The target was a bacterial protein containing an RlpA-like double-psi beta-barrel domain, and the sequence used may represent only that domain. The site consisted mainly of loops, with adjoining strand and helix residues. The binder was an antibody Fv, whose heavy (HC) and light (LC) chains were numbered sequentially rather than by an antibody convention.

Target sequence: MTKSTLVLATAALFLGASATQSQAQSRSGRAAYNLPSRHMTTAARYEPIGSILKVTNPHTGKTITVRVDGRGPYNGNRILDLSTGSFKALYGSLGRGVGPVKYTVIKRGK

Starting binder: VH: EVQLQESGPSLVKPSQTLSLTCSVTGDSDTDDNLSWIRKFPGNKLEYMGYINKNELTLYHPSLKSRISITRDTSKNQYYLQLNSVTTEDTATYYCARGGLEYWGQGTSVTVSS VL: DIVLTQSPATLSVTPGDSVSLSCRASQSVGKYLHWYQQKSHESPRLLIKYASILASGIPSRFSGSGSGTDFTLSINSVETEDFGMYFCQQSNSNVYTFGGGTKLEIK

A model of the two together, with the target as the first chain:
């Protein structure tokens, strides 16, 4: 019996776990904003309510921390629907309605 | 690829209302803002204002008493009204999407009696 | 209103020259400063976003620098298609403003 079979099974298991963990920790997409709010919050497509996200404008490197307080959006490649306070902090103003975004999950909600 | 096209009259008399339409096609971000900008003779650009996905508007303070920006979501069209025009409103008018990445061709408007 | 002052008003050059255009803001705009080119009878074309990021499809001879109040657009080895108007625009307030423009013309 060759040890080659055990090595292949072990390697496949590690690769599968790494890929899954990598996808859960960060995401890129587009963000919009919703009705006026000064709170640093967002709806999130992929993250449970109560999650804490470190959100970055990839064009400027500007980074903010937001709490997920809703679900969605579910259309297109939009992944966050930020409060107006969060959107202004990230993009400087509300003059654009959609912008590019990256985030990492600091704390996953329940 | 989003495309924008302005349309409306090329000549408007003083004291009348200027009414323009921006037709948007190829738009993957229908939630994005639509802005109006004008260029005066002499190459001066002025940001006039925007309308967002919730139909909330922001207007340049100098225009606030005369301007209205509206939209029709079923047609993906946006409208500019500018009341009580004078010869100083003679300009090329543009609509633009997002953070002004995409512009229409512009439409030339002359205000003259 | 945030006032953007561009200088010089006109820049006369020979193709192959390298040039720099200045934009100064009356108050800090961070990196929320953008550059546009407009040729006769055309719409403005985005060149540089967020002070220094080259827009899609723009030749690498264009570059931007600065933050806060002082910004520069540079063109390395001007080509004949580069002649026209150049505008800076800030997005650090909801009411966007534009500079008065710099005309780049053939000497």
């Amino acid at each position: 019996m060759t040890k080659s079979t055990l090595v292949l099974a072990t390697a496949a298991l590690f690769l599968g776990a790494s890929a899954t963990q990598s996808q859960a920790q960060s995401r890129s997409g587009r963000a919009a904003y919703n009705l006026p709010s000064r709170h640093m919050t967002t709806a999130a497509r992929y993250e449970p309510i109560g999650s804490i996200l470190k959100v970055t404008n990839p064009h400027t490197g500007k980074t903010i921390t937001v709490r997920v307080d809703g679900r969605g959006p579910y259309n297109g490649n939009r992944i966050l629907d930020l409060s107006t306070g969060s959107f202004k902090a990230l993009y400087g103003s509300l003059g654009r309605g959609v912008g590019p975004v990256k985030y990492t999950v600091i704390k996953r909600g329940k | 690829e989003v495309q924008l096209q302005e349309s409306g009259p090329s000549l408007v008399k003083p004291s009348q209302t200027l009414s323009l339409t921006c037709s948007v096609t190829g738009d993957s971000d229908t939630d994005d803002n639509l802005s109006w900008i004008r260029k005066f003779p002499g190459n001066k650009l002025e940001y006039m204002g925007y309308i967002n996905k919730n139909e909330l508007t922001l207007y340049h303070p100098s225009l606030k008493s005369r301007i209205s920006i509206t939209r029709d979501t079923s047609k993906n069209q946006y409208y500019l009204q500018l009341n009580s025009v004078t010869t100083e409103d003679t300009a090329t008018y543009y609509c633009a999407r997002g953070g002004l990445e995409y512009w229409g061709q512009g439409t030339s408007v002359t205000v003259s009696s | 209103d945030i006032v953007l002052t561009q200088s010089p008003a006109t820049l006369s050059v020979t193709p192959g020259d390298s040039v720099s255009l200045s934009c100064r803001a009356s108050q800090s705009v961070g990196k929320y400063l953008h550059w546009y080119q407009q040729k006769s009878h055309e719409s403005p074309r985005l060149l540089i976003k967020y002070a220094s990021i080259l827009a899609s499809g723009i030749p690498s001879r264009f570059s931007g620098s600065g933050s806060g109040t002082d910004f520069t657009l540079s063109i390395n080895s001007v080509e004949t298609e580069d002649f026209g108007m150049y505008f800076c625009q800030q997005s650090n307030s909801n009411v966007y403003t534009f500079g008065g423009g710099t005309k780049l013309e053939i000497k």

In the starting model, both chains met the target loop from Gly92 to Val98. The HC also reached target Arg30, Tyr33, Arg78 and Asp81, while the LC covered target His59, Thr60 and Tyr91. All structures and binding effects described here were predicted by computation, and none was measured. Each mutant was made from, and compared with, the best design at that point, termed the template.

## Mutant 1: HC D32Y, LC G30D and LC Y96W

HC Asp32 lay against target Gly97 and Val98 and hydrogen-bonded to their backbone. LC Gly30 had no persistent contact, and LC Tyr96 rested on target Gly95 and bonded to the Arg96 backbone. Carrying all three substitutions, the binder was predicted to attach more firmly, and it became the template.

HC Tyr32 hydrogen-bonded to target Arg30 and packed against Val98. LC Trp96 bonded to target Ser93 and covered Gly95 and Arg96, while LC Asp30 remained unengaged. HC Asn33 gained a main-chain bond with target Arg96, although HC Asp29 lost its salt bridge to Arg30 and LC Asn94 its bond to Leu94. The larger aromatics may have fitted the loop better, but no substitution could be credited individually.

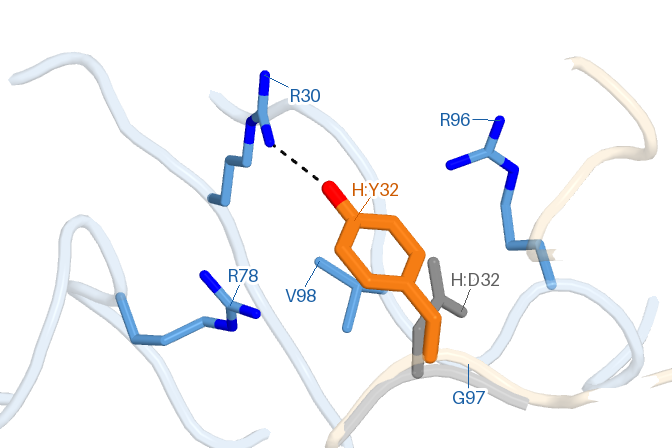
HC D32Y, with the old side chain in gray, the new one in orange, and target Arg30, Arg78, Arg96, Gly97 and Val98 in blue. Each close-up shows one of several predicted models, with close polar atoms joined by dashes; some don't hold up in repeat predictions, and the text doesn't count them.

## Mutant 2: HC G99K, LC Y32D and LC Y50G

HC Gly99 grazed target Arg96. LC Tyr32 bonded to the target Leu90 backbone and lay against Tyr91 and Gly92, and LC Tyr50 covered target His59 and Thr60. The computed verdict on this combination was a large loss.

The mutant could not be placed reliably on the target. Removal of aromatic packing and introduction of a positive charge near target Arg96 were both plausible causes.

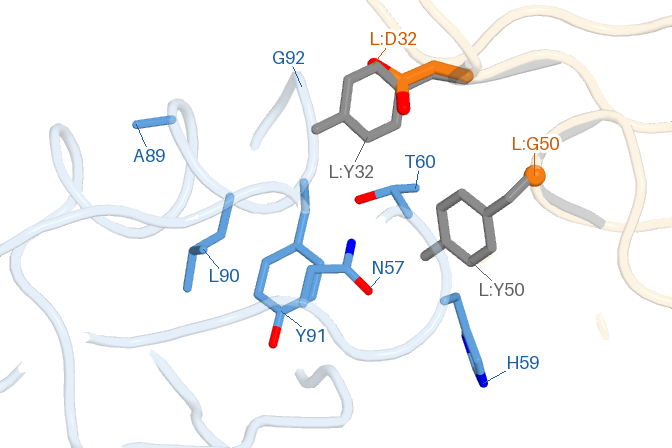
LC Y32D and Y50G, superimposed on the template pose, with target His59, Thr60, Leu90, Tyr91 and Gly92.

## Mutant 3: LC Y32R

LC Tyr32, which contacted target Leu90, Tyr91 and Gly92, was here replaced alone. The Y32R form was predicted to grip the target less tightly and was not retained.

The arginine kept the packing and bonded to the backbone of target Tyr91 instead of Leu90. These similar contacts did not explain the loss, although a long cationic side chain may have suited this already basic site poorly.

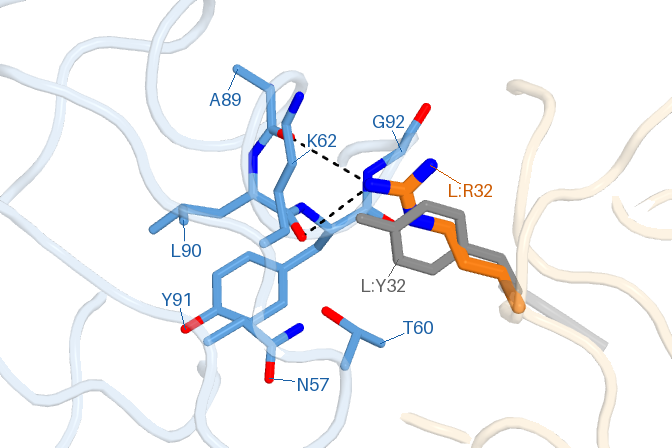
LC Y32R with target Thr60, Lys62, Leu90, Tyr91 and Gly92.

## Mutant 4: HC S35Y

HC Ser35 made only marginal contact with target Gly95. With S35Y, the modelled association deteriorated sharply.

No dependable binding mode emerged. There was probably too little room for an aromatic ring so close to the central target loop.

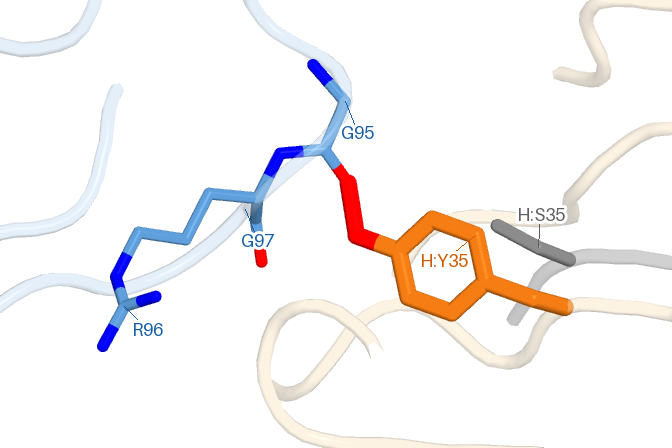
HC S35Y with target Gly95, Arg96 and Gly97.

## Mutant 5: HC N33A, N52W and G99D

HC Asn33 hydrogen-bonded to target Tyr33 and the backbone of Leu94 through Arg96, and lay along Gly95 through Gly97. HC Asn52 also bonded to target Tyr33, and HC Gly99 brushed Arg96. Carrying these substitutions, the binder was expected to attach far less firmly.

The complex was too uncertain for contacts to be assigned. Loss of the asparagine hydrogen bonds was a likely contributor, but could not be separated from the added bulk and charge.

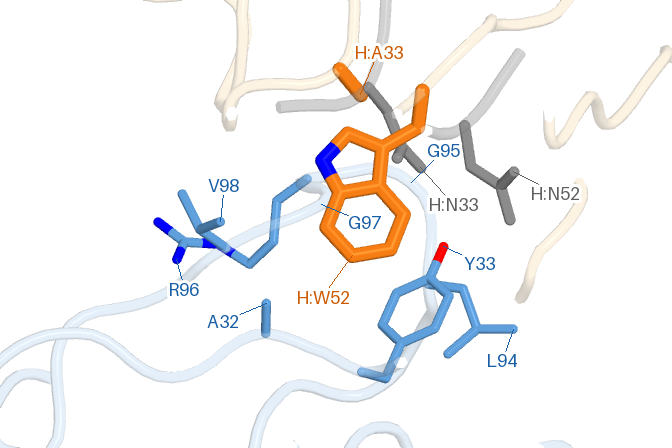
HC N33A and N52W with target Tyr33 and Leu94 through Val98.

## Mutant 6: HC G98T

HC Gly98 lightly touched target Gly95 and Arg96. For G98T, the predicted verdict was a loss.

The threonine made only slight contact with target Arg96. LC Trp96 lost its packing against that arginine, while LC Tyr32 gained a bond to the target Ala89 backbone. A branched residue may have altered the HC loop enough to disturb neighboring contacts.

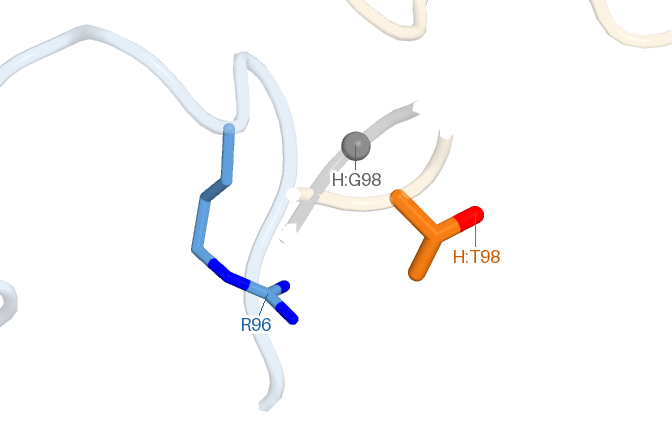
HC G98T with target Arg96.

## Mutant 7: HC Y32H, HC G99D and LC W96Y

HC Tyr32 engaged target Arg30 and Val98, HC Gly99 grazed Arg96, and LC Trp96 contacted Ser93, Gly95 and Arg96. The triply substituted form was predicted to grip much less tightly.

HC His32 preserved the tyrosine's contacts, and HC Asp99 packed against target Arg96 and formed a salt bridge with it. LC Tyr96 reverted to its starting contacts, as did HC Asp29 and LC Asn94, but HC Lys53 lost its salt bridge to target Asp81. The contacts did not readily explain so large a decline, which showed that a new charge pair was no guarantee of improvement.

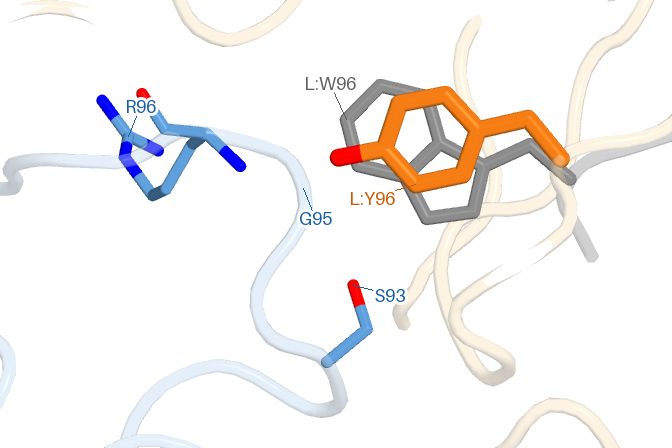
LC W96Y with target Ser93, Gly95 and Arg96.

## Mutant 8: HC Y32G

In the template, still mutant 1, HC Tyr32 bonded to target Arg30 and packed against Val98. With Y32G, the computed association weakened.

Glycine only skimmed target Arg96, Gly97 and Val98, suggesting that a side chain was needed here to fill the space beside the loop.

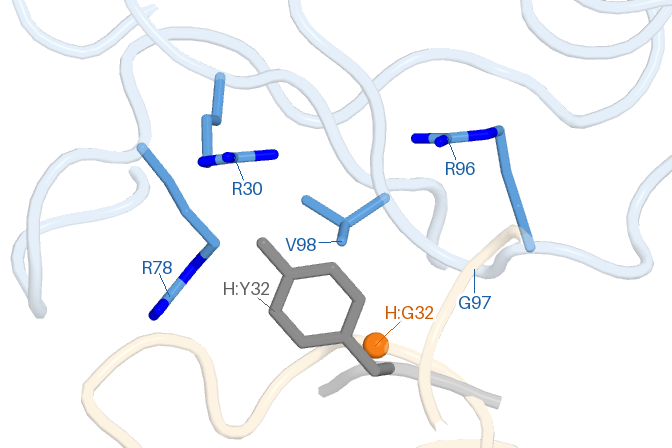
HC Y32G with target Arg30, Arg78, Arg96, Gly97 and Val98.

## Mutant 9: LC S91N

LC Ser91 hydrogen-bonded through its own backbone to target Ser93. Carrying S91N, the binder was predicted to attach less firmly.

That bond persisted and HC Asp29 regained its salt bridge to target Arg30, but HC Tyr50 no longer rested on target Leu94. The larger side chain may have shifted the fit around the central loop.

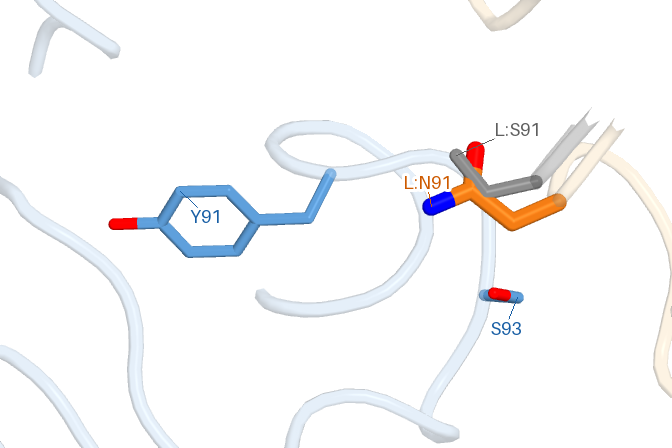
LC S91N with target Tyr91 and Ser93.

## Mutant 10: HC Y32V

This substitution replaced the HC tyrosine that bonded to target Arg30 and lay against Val98. The computed verdict on Y32V was neutral, and the template was unchanged.

Valine kept the packing against target Val98 without the hydrogen bond, and HC Asp29 again paired with Arg30. Taken with Y32G, this suggested that nonpolar contact mattered more than the ring itself, with the salt bridge perhaps offsetting the lost bond.

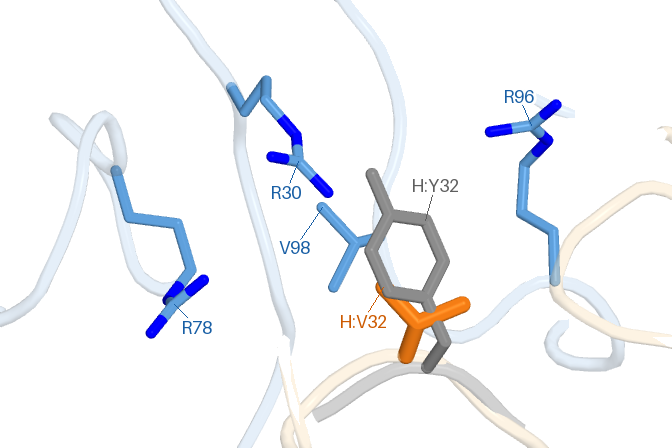
HC Y32V with target Arg30, Arg78, Arg96 and Val98.

## Mutant 11: HC G98P

HC Gly98 sat just within reach of target Gly95 and Arg96. The G98P form was predicted to hold the target far less tightly.

No reliable complex was obtained. Since threonine was also unfavorable, this position probably depended on the small size or backbone freedom of glycine, both of which proline removes.

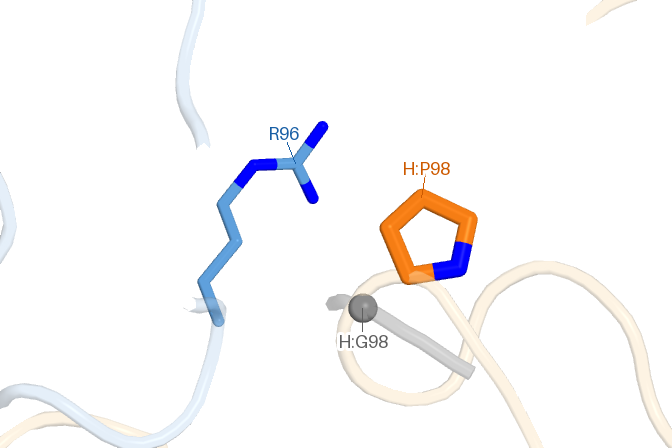
HC G98P with target Arg96.

## Mutant 12: LC Y50W

LC Tyr50 lay against target His59 and Thr60. With Y50W, the modelled association improved, and this mutant became the template.

Tryptophan retained both contacts and also reached target Arg96, although LC Lys49 lost its contact with His59. The broader indole ring probably helped by spanning two target loops.

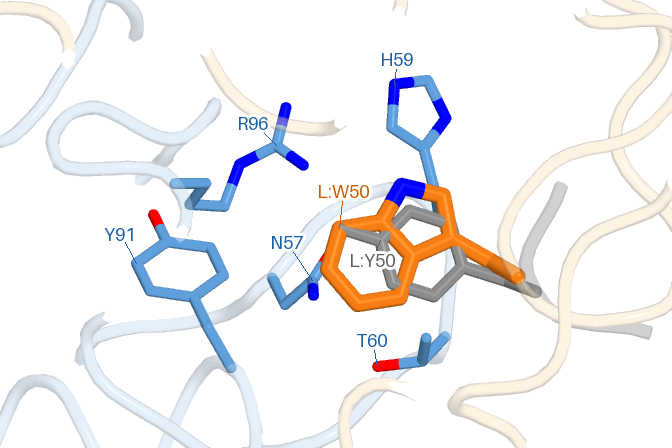
LC Y50W with target Asn57, His59, Thr60, Tyr91 and Arg96.

## Mutant 13: LC N94Q

LC Asn94 made only glancing contact with target Lys88. Carrying N94Q, the binder was expected to attach about as firmly, and the substitution was not kept.

The longer amide hydrogen-bonded to the target Leu94 backbone. Any benefit may have been cancelled by the cost of ordering and desolvating a flexible side chain.

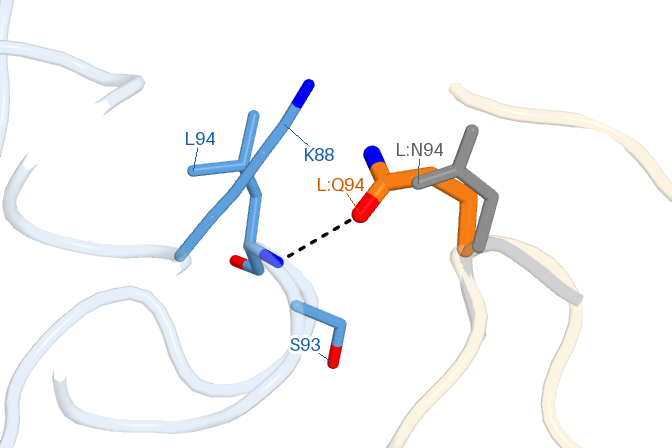
LC N94Q with target Lys88, Ser93 and Leu94.

## Mutant 14: LC Y32N

LC Tyr32 bonded to the target Leu90 backbone and packed against Leu90, Tyr91 and Gly92. The predicted verdict on Y32N was a gain, making this the new template.

Asparagine scarcely touched target Tyr91 and Gly92, so its own contacts did not explain the improvement. LC Trp50 also contacted target Tyr91 in this model, and a smaller neighbor may have let it settle more favorably.

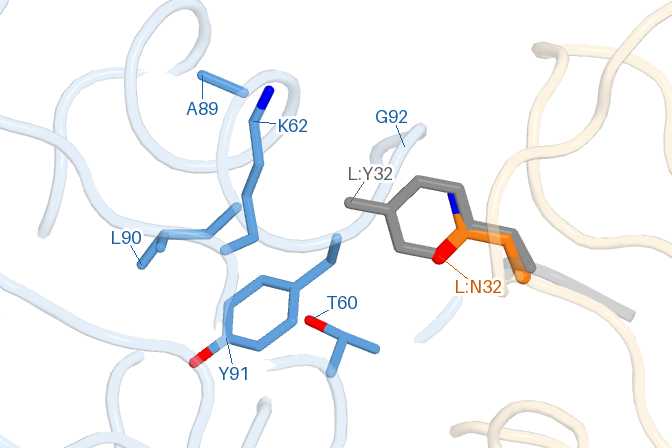
LC Y32N with target Thr60, Lys62, Leu90, Tyr91 and Gly92.

## Mutant 15: HC D29V, K53Q and G98T

HC Asp29 formed a salt bridge with target Arg78. HC Lys53 paired with target Asp81, bonded to the Tyr33 backbone and lay against Asn34, while HC Gly98 grazed Gly95 and Arg96. This form was predicted to grip far less tightly and was discarded.

Both salt bridges disappeared. HC Val29 had no stable contact, and HC Gln53 and Thr98 made only marginal ones. HC Asp31 also lost its packing against target Arg78, and HC Asn33 its main-chain bond with Arg96. G98T had been unfavorable alone, and the lost charge pairs probably added to the penalty.

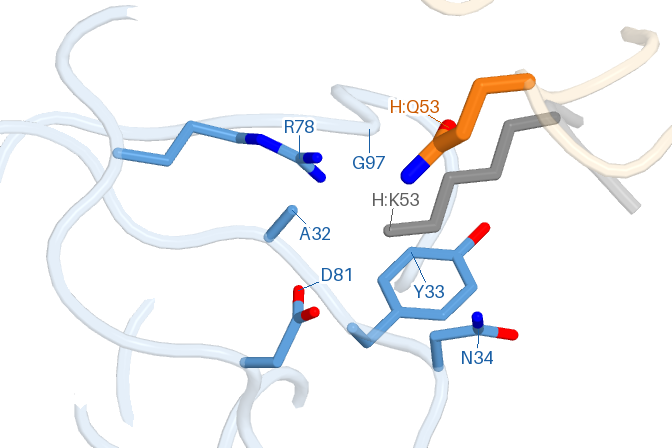
HC K53Q with target Tyr33, Asn34, Arg78, Asp81 and Gly97.

## Final design and site preferences

Mutant 14 was the best design overall and was predicted to bind far better than the starting Fv. It carried HC D32Y and LC G30D, Y32N, Y50W and Y96W.

Final binder: VH: EVQLQESGPSLVKPSQTLSLTCSVTGDSDTDYNLSWIRKFPGNKLEYMGYINKNELTLYHPSLKSRISITRDTSKNQYYLQLNSVTTEDTATYYCARGGLEYWGQGTSVTVSS VL: DIVLTQSPATLSVTPGDSVSLSCRASQSVDKNLHWYQQKSHESPRLLIKWASILASGIPSRFSGSGSGTDFTLSINSVETEDFGMYFCQQSNSNVWTFGGGTKLEIK

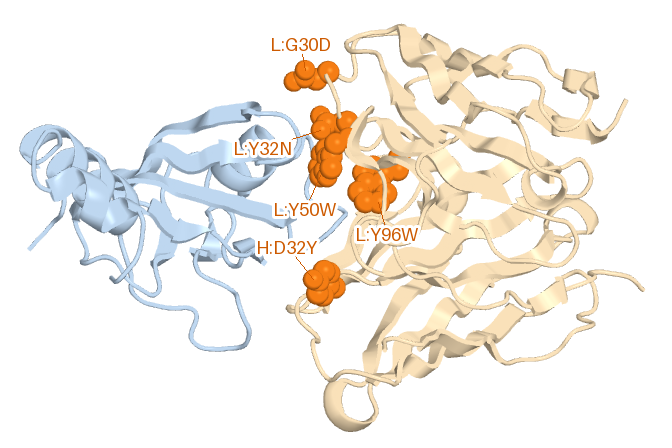
The final complex, with the target in pale blue, the binder in pale orange, and side chains differing from the start as orange spheres.

The predictions favored a close fit around target Ser93 through Val98, supplied by the hydrogen-bonding amide of HC Asn33, the aromatic rings of HC Tyr50 and LC Trp96, and a packing side chain, tyrosine or valine, at HC position 32. Tryptophan was preferred at LC position 50, where it linked target His59 and Thr60 to Arg96, and alongside it a small neutral amide was preferred at LC position 32. The best model also retained complementary charges, although none was tested alone: HC Asp29 and Asp31 with target Arg78, HC Lys53 with target Asp81, and HC Glu101 with target Arg96.

The predictions disfavored larger residues in place of HC Ser35, HC Gly98 and LC Ser91, as well as glycine at HC position 32 and arginine at LC position 32. Every mutant that replaced HC Gly99 also fared much worse, though always with other substitutions present. Overall, the models favored keeping small residues beside the central target loop and enlarging aromatic side chains where they already lay against the target, as at LC position 50, provided their neighbors left room.